# Fitting an antibody to a Bacillaceae acyl-CoA thioester hydrolase

A small alanine sits on a strand of this Bacillaceae acyl-CoA thioester hydrolase, with hydrophobic side chains beside it and lysines and arginines farther out. Our starting antibody Fv gathers around it. The structures and binding effects described here are inferred by computation, not observed at the bench.

The target: MDVKVRVAETDMLGHVNNSSYFIYMEETRLDFLQKLGMEVHSDDYMIVLASAKCDFVRQGYYGQTLEINTIVKRIGRTSFTLVNEISDKESGDLIANGEVIIVYFDIAKQKPAELPESFKAPLQEHLDPA

The starting Fv: VH: EVQLVESGGGLVQPGGSLRLSCAASGFTVSSYIMHWVRQAPGKGLEWVGALLTGGETFYNSNLKSRFTISRDTSKNTVYLQMNSLRAEDTAVYYCARMEDDGSGIRLAYWGQGTLVTVSS VL: DIQMTQSPSSLSASVGDRVTITCRASESVDDEVSWYQQKPGKAPKLLIYNANKLQSGVPSRFSGSGSGTDFTLTISSLQPEDFATYYCKQGDFGDITFGQGTKVEIK

The two are predicted to dock like this:
């Protein structure tokens, strides 16, 4: 997924704010899950963002186009881990690297639930080979 | 170096309240999922709850609404607020940090624990 | 909640013995089991995670096996520092439960 950096996402020096990377990661994550046909919220279940972290490797700048790749790193019983590699589309330089843990959650019981096969199967097709 | 130091334990009367602290160093507490685990004297380990990086919490259903986990990022500290305390809440309380390095999820770092005694 | 039934509750062994401790989950937990060692007055120490993965800095005499409902911790040659209580744990989020513990004592 490509993201063009806008001025509102930068500081006065034209550098991308660290918080903006989390927004890029969120947009990319939702697009990725939607393209896999995964229902992220129903009457009974939802996904919960349990952990989000991002390593800032290089400065991003106003006017850059960032290329964001999504990798499935781990598939567990009730959760999965996604990695977002954020690079400058023009140079190929790594800009930032994000990791999120997503938990499948039973709304009525207010606790994690086992991932259905409708989630596991598409995620497995994108699992990073060991 | 990753360190977790619990404090705030002590003697409290039944029905009372107490707030435990877990001071973290060597990492930013809001970047990791943090857990509380307790152990009654001579007994096994019991999970209390977890605080997710976004601020959401999961709790042991047996402890229901009496316990609240929170944090103060300016002090790099996680808290366990315990209300309506009972004798069976007497335990050593540990905080622990969850690891998620892609190899697997685990509780690799633990504090030394702080003793809470609930007695008349 | 998923219950973890650990056995035996205690055992006596000599230095050099092979020791085996088991945990049974009340329903399948896939490979989401970890094993901890605890010495008196100390915090638990992680040994094994994801059923069979050795934590960094843990001696290779410790190993884990199993999936689904039946899990085993093995100490291939017991050392003096291995006399402790051992716990299994299932789950990563929201439904975490521990076994009751196994005390390993010197014979």
């Amino acid at each position: 997924m490509d993201v063009k950096v806008r001025v509102a996402e930068t500081d006065m020096l034209g550098h991308v704010n660290n918080s903006s990377y989390f927004i890029y990661m969120e947009e990319t994550r939702l697009d990725f899950l939607q393209k896999l046909g995964m229902e992220v919220h129903s009457d009974d279940y939802m996904i919960v963002l349990a952990s989000a972290k991002c390593d800032f490797v290089r400065q991003g700048y106003y006017g850059q186009t960032l290329e964001i790749n999504t990798i499935v790193k781990r598939i567990g019983r009730t959760s999965f881990t996604l990695v977002n590699e954020i690079s400058d589309k023009e140079s190929g330089d790594l800009i930032a690297n994000g990791e999120v843990i997503i938990v499948y959650f039973d709304i009525a019981k207010q606790k994690p639930a086992e991932l259905p096969e409708s989630f596991k199967a598409p995620l497995q097709e994108h699992l990073d080979p060991a | 170096e990753v360190q977790l130091v619990e404090s705030g334990g002590g003697l409290v009367q039944p029905g009372g309240s107490l707030r435990l602290s877990c001071a973290a160093s060597g990492f930013t507490v809001s970047s990791y999922i943090m857990h509380w685990v307790r152990q009654a004297p001579g007994k096994g380990l019991e999970w209390v709850g977890a605080l997710l990086t976004g601020g959401e919490t999961f709790y042991n259903s047996n402890l229901k609404s009496r316990f609240t986990i929170s944090r103060d990022t300016s002090k790099n500290t996680v808290y366990l607020q315990m209300n309506s305390l009972r004798a069976e809440d007497t335990a050593v309380y540990y905080c622990a940090r969850m690891e998620d390095d892609g190899s697997g999820i685990r509780l690799a770092y633990w504090g030394q624990g702080t003793l809470v005694t609930v007695s008349s | 909640d998923i219950q973890m039934t650990q056995s035996p509750s205690s055992l006596s062994a000599s230095v050099g013995d092979r020791v085996t401790i088991t945990c049974r989950a009340s329903e399948s937990v896939d490979d989401e089991v970890s094993w901890y060692q605890q010495k008196p007055g100390k915090a638990p120490k992680l040994l094994i995670y994801n059923a069979n993965k050795l934590q960094s800095g843990v001696p290779s005499r410790f190993s884990g096996s199993g999936s689904g409902t039946d899990f085993t911790l093995t100490i291939s040659s017991l050392q003096p520092e291995d006399f402790a209580t051992y716990y299994c744990k299932q789950g990563d989020f929201g439904d975490i439960t521990f076994g009751q513990g196994t005390k390993v004592e010197i014979k």

Numbering is sequential along each chain. Antibody residues are labelled VH or VL, and unlabelled ones belong to the target. The alanine is Ala50, touched at first by VH Ile33, VH Leu52, VH Thr53 and VL Phe93. Each candidate is built on, and compared with, the incumbent, the best design so far.

1. Once VH Leu52 goes to Ile and VH Thr53 to Gln, the predicted grip is about as tight as before. Both CDR-H2 replacements largely repeat the old contacts: VH Ile52 rests on Ala50, while VH Gln53 keeps the backbone-to-backbone hydrogen bond with Ala50 and a bond to the backbone of Ala52. The starting design remains the incumbent.

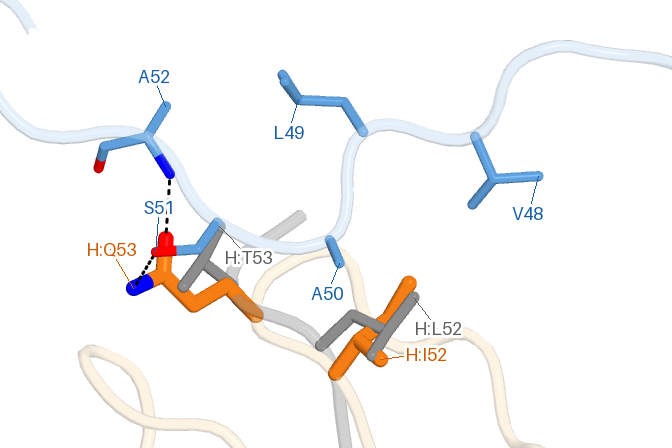
VH Thr53 to Gln and VH Leu52 to Ile beside Ala50, Ser51 and Ala52, with old side chains gray, new ones orange and target residues blue. Dashes in these pictures mark polar contacts in a single prediction; the text goes by what most predictions agree on, which may be fewer bonds.

2. If VH Ile33 becomes Val and VH Thr53 becomes Gln, the Fv is predicted to bind better. The shorter VH Val33 in CDR-H1 still touches Ala50 but leaves Ser51. VH Gln53 now hydrogen-bonds to Ser51 and packs against Ala52. The valine may make room for the glutamine, which brought no net gain in candidate 1. This becomes the incumbent.

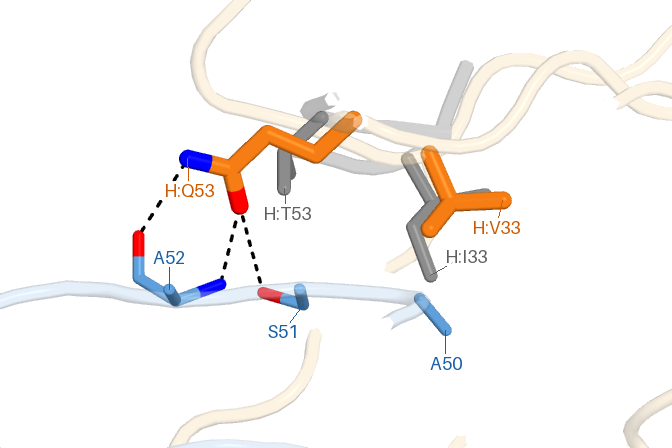
VH Thr53 to Gln and VH Ile33 to Val, with Ala50, Ser51 and Ala52.

3. VH Leu52 to Ile with VL Glu32 to Asp: predicted binding deteriorates. The shorter CDR-L1 acid still bonds to the backbone of Arg77, but packs against Gly76 instead of the arginine. VH Ile52 stays on Ala50, while VH Gln53 loses its bond to Ser51. Either replacement could be responsible, and neither is kept.

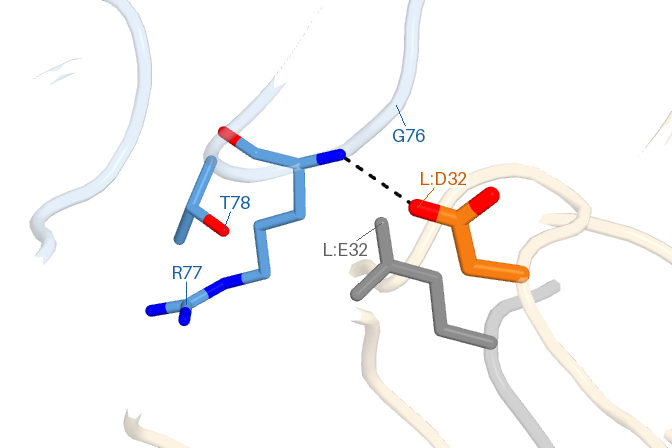
VL Glu32 to Asp beside Gly76, Arg77 and Thr78.

4. As for VH Leu52 to Tyr and VL Asp95 to Glu, the modelled binding is far looser. The tyrosine adds bulk but still meets only Ala50, and VH Phe58 loses Val103. In CDR-L3, the longer acid gives up the salt bridge to Lys111, suggesting that the right charge also needs the right geometry. The incumbent stays.

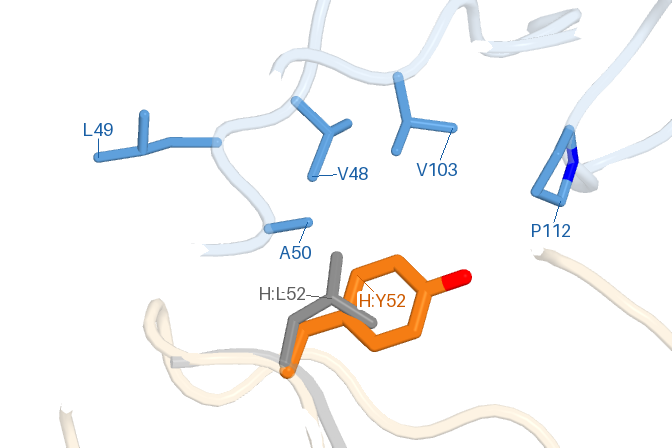
VH Leu52 to Tyr among Val48, Ala50, Val103 and Pro112.

5. With VL Phe93 to Val and VL Asp95 to Gly, the predicted hold loosens. The CDR-L3 phenylalanine spans Ala50, Ser79, Ile101, Val103 and Pro112, whereas valine reaches only Val103, presumably leaving this largely hydrophobic patch underfilled. Glycine drops the salt bridge to Lys111, although VL Asp1 takes up that lysine. Both replacements are discarded.

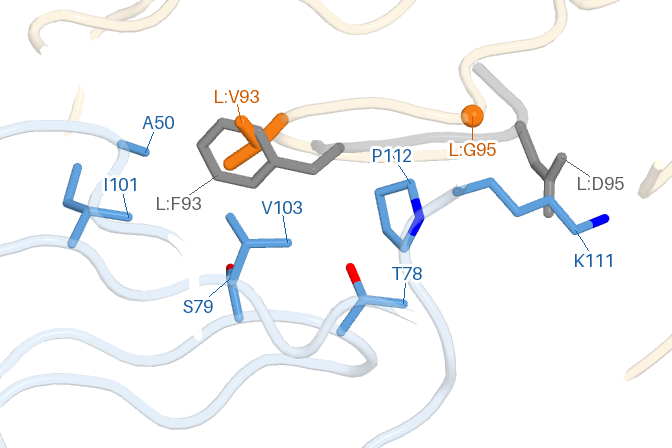
VL Phe93 to Val and VL Asp95 to Gly, with Ala50, Ser79, Ile101, Val103 and Lys111.

6. Under VH Glu56 to Asn and VL Asp92 to Leu, computed binding is better. VH Asn56 in CDR-H2 lies against Val48 as the glutamate did, but without a charge, which may suit a nonpolar neighbor. VL Leu92 in CDR-L3 grazes Ser79 as well as Arg74, which the aspartate also brushed. VL Asp1 gains a salt bridge to Lys111, and the VH Gln53 bond to Ser51 disappears. The pair shares the credit and enters the incumbent.

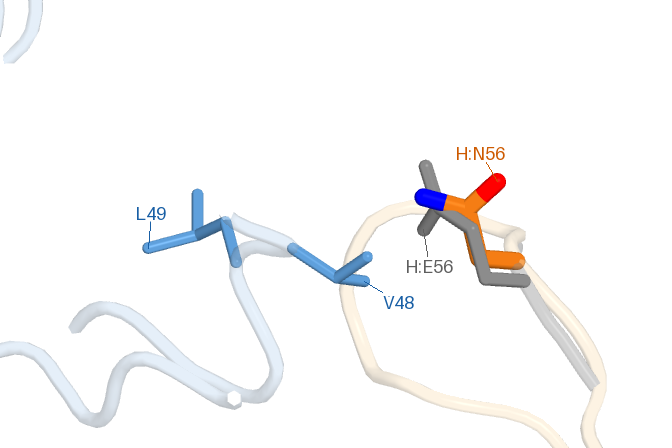
VH Glu56 to Asn next to Val48 and Leu49.

7. Once VH Leu52 becomes Phe and VL Leu92 becomes Ile, the Fv is expected to grip more loosely. The ring extends beyond Ala50 to Val48 and Val103, but VH Phe58 loses Val103, so the two may compete for space. VL Ile92 has no lasting contact with the target. New polar contacts to Arg77 evidently do not compensate, and the incumbent stands.

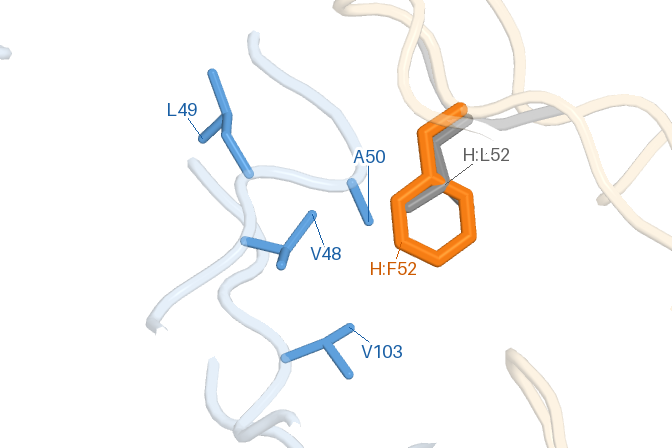
VH Leu52 to Phe with Val48, Ala50 and Val103.

8. If VH Leu52 goes to Gln and VL Phe93 to Tyr, predicted binding is much worse. The complex cannot be placed reliably, so the new contacts are unknown. Both replacements bring polar groups to positions that packed around Ala50, and burying those without hydrogen-bond partners could be costly. Neither is carried forward.

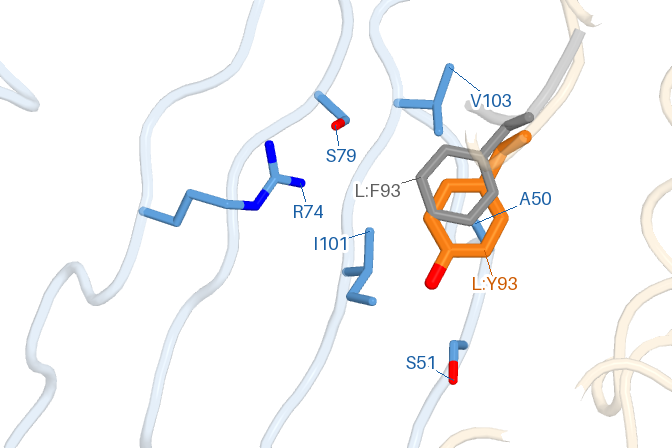
VL Phe93 to Tyr near Ala50, Ser79, Ile101 and Val103.

9. VH Leu52 to Trp with VH Ile105 to Val: modelled binding falls sharply. The tryptophan spreads from Ala50 over Val48, Val103 and Phe105, while VH Asn56 loses Val48 and VH Phe58 loses Val48 and Val103. Again, a large ring seems to displace its neighbors. In CDR-H3, VH Val105 only skims Ile101 and Arg74, against which the isoleucine packed. The incumbent is retained.

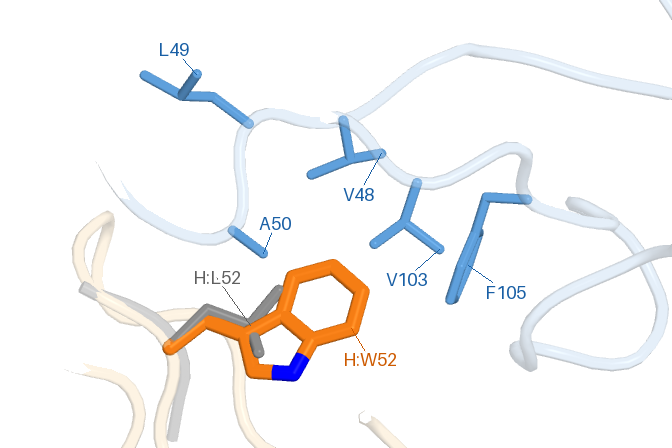
VH Leu52 to Trp with Val48, Ala50, Val103 and Phe105.

10. Turning to VH Ile105 to Tyr and VL Asp95 to Gln, the Fv is predicted to bind far more loosely. No dependable pose emerges. A neutral glutamine cannot reproduce the salt bridge to Lys111, and tyrosine may fit poorly against Arg74, but both explanations are conjecture. The pair is dropped.

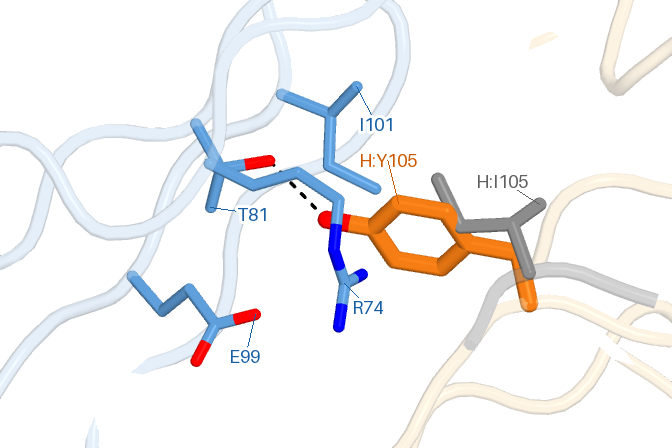
VH Ile105 to Tyr near Arg74, Thr81, Glu99 and Ile101.

11. With VL Val29 to Leu and VL Gln90 to His, the computed hold is essentially unchanged. Old and new residues alike only brush Arg77, from CDR-L1 and CDR-L3 respectively. VL Glu32 releases that arginine as VL Ile2, VL Glu27 and VL Asp30 engage it, and VL Asp95 loses its salt bridge. The exchanges appear to cancel, so the incumbent stays.

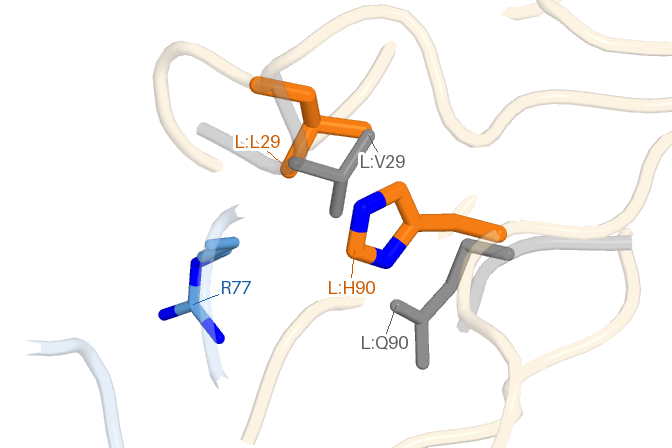
VL Val29 to Leu and VL Gln90 to His around Arg77.

12. Under VH Phe58 to Tyr and VL Phe93 to Gly, predicted binding is far worse, and the binding position is uncertain. In the incumbent, VH Phe58 in CDR-H2 covers Val48, Val103, Phe105 and Pro112, next to the patch under VL Phe93. Adding a hydroxyl to one ring and removing the other plausibly disrupts this hydrophobic center. Both phenylalanines are retained.

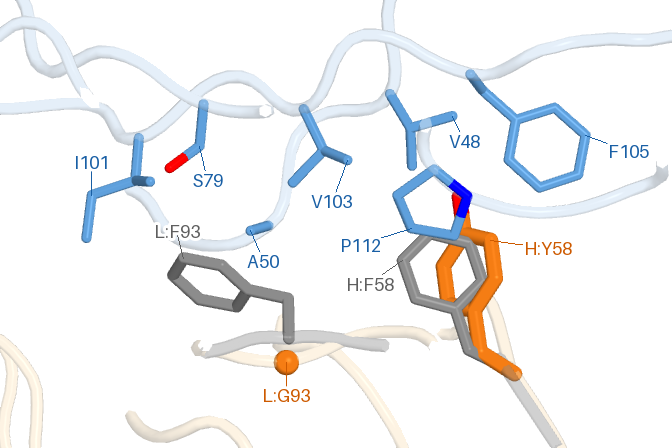
VH Phe58 to Tyr and VL Phe93 to Gly, laid onto the earlier design's pose, with Val48, Ala50, Ile101, Val103 and Phe105.

13. Once VH Leu52 goes to Ile and VL Leu92 to Gly, the expected grip is much looser, with no trustworthy pose. The old contacts, with Ala50 and faintly with Arg74 and Ser79, hardly explain so large a loss. Glycine might make the loop carrying VL Phe93 too flexible. The candidate is set aside.

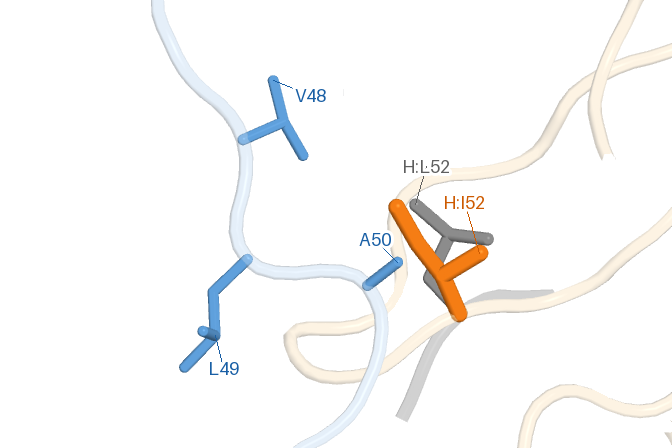
VH Leu52 to Ile beside Val48, Leu49 and Ala50.

14. If VH Gln53 becomes Ser and VH Ile105 becomes Met, the Fv is predicted to bind far worse. Serine preserves the backbone bond with Ala50 and the packing on Ser51, but no longer reaches Ala52. Methionine touches Ile101 as well as Arg74, yet VH Phe58 comes away from Val48 and Val103. Those losses may outweigh the gains, and the incumbent remains.

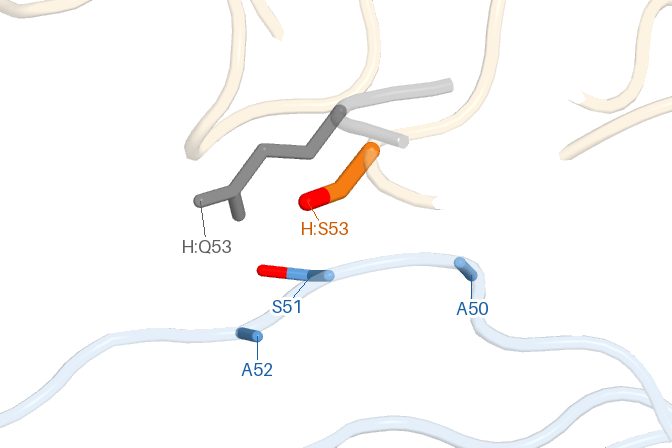
VH Gln53 to Ser beside Ala50, Ser51 and Ala52.

15. VH Gln53 to Ser with VH Ile105 to Glu: computed binding deteriorates. VH Ser53 again misses Ala52, and VH Phe58 loses the same valines. The glutamate packs against Ile101 and forms a salt bridge with Arg74. Only VH position 105 differs from candidate 14, so that charge pairing may explain the smaller loss. Neither replacement is kept.

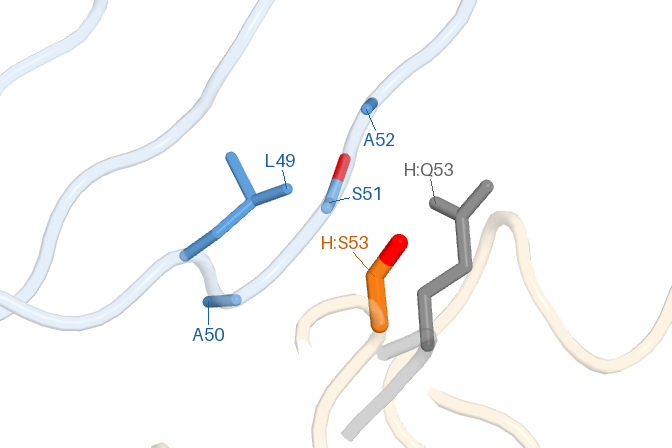
VH Gln53 to Ser with Leu49, Ala50, Ser51 and Ala52.

16. In the case of VH Ser103 to Thr and VH Gly104 to Ser, the modelled binding is tighter. Neither original CDR-H3 residue holds a steady contact. VH Thr103 now packs against Lys73, while VH Ser104 stays clear of the target. VH Asp100 gains a salt bridge to Lys53, and VH Asp101 and VH Gly102 gain backbone hydrogen bonds with Lys73 and Arg74 respectively. Together the replacements may settle the loop into a better shape, and they join the incumbent.

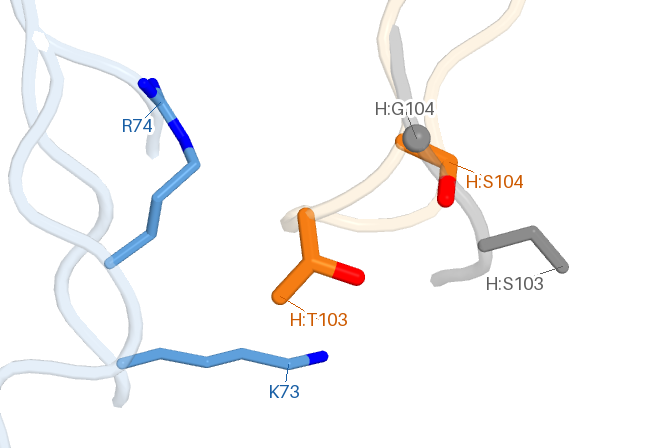
VH Ser103 to Thr and VH Gly104 to Ser near Lys73 and Arg74, with the old binder laid onto the new pose.

17. With VH Leu52 to Ile and VL Glu32 to Asp, the predicted hold loosens greatly. VH Ile52 still meets Ala50, but VL Asp32 loses both the packing against Arg77 and the bond to its backbone, perhaps for lack of reach. VH Asn56 leaves Val48, VH Phe58 leaves Pro112, and VH Gly102 loses its bond to Arg74. As in candidate 3, this pair is rejected.

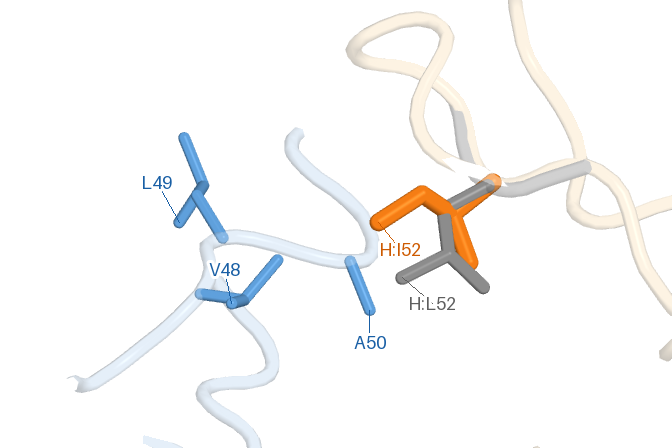
VH Leu52 to Ile near Val48, Leu49 and Ala50.

The best design overall is candidate 16, which has a confidently modelled interface and is predicted to bind far better than the start. It carries VH Ile33 to Val, VH Thr53 to Gln, VH Glu56 to Asn, VH Ser103 to Thr, VH Gly104 to Ser and VL Asp92 to Leu.

Its sequence: VH: EVQLVESGGGLVQPGGSLRLSCAASGFTVSSYVMHWVRQAPGKGLEWVGALLQGGNTFYNSNLKSRFTISRDTSKNTVYLQMNSLRAEDTAVYYCARMEDDGTSIRLAYWGQGTLVTVSS VL: DIQMTQSPSSLSASVGDRVTITCRASESVDDEVSWYQQKPGKAPKLLIYNANKLQSGVPSRFSGSGSGTDFTLTISSLQPEDFATYYCKQGLFGDITFGQGTKVEIK

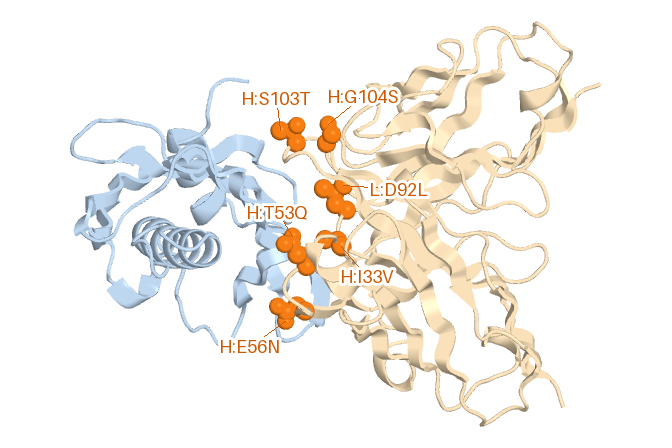
The whole final complex, with the target pale blue, the binder pale orange and side chains that differ from the start as orange spheres.

What does this target want? Every candidate combines replacements, so the lessons for single positions are provisional. At the center, the predictions favor hydrophobic side chains that fit together: VH Leu52 on Ala50, VH Phe58 over Val48, Val103, Phe105 and Pro112, and VL Phe93 over Ala50, Ile101 and Val103. Beside them, they favor VH Gln53 bonding to the target's strand and reaching Ala52, a compact VH Val33, a neutral VH Asn56 and VL Leu92.

Around the rim, the favored design places acids by basic residues: VH Asp100 at Lys53, VL Glu32 at Arg77, and VL Asp1 and VL Asp95 at Lys111. VH Thr103, followed by VH Ser104, lays CDR-H3 against Lys73, and VH Ile105 covers Arg74 and Ile101. The predictions lean against aromatic or polar replacements for VH Leu52, against shrinking VL Phe93 or adding a hydroxyl to either central phenylalanine, and against shortening VH Gln53 or VL Glu32.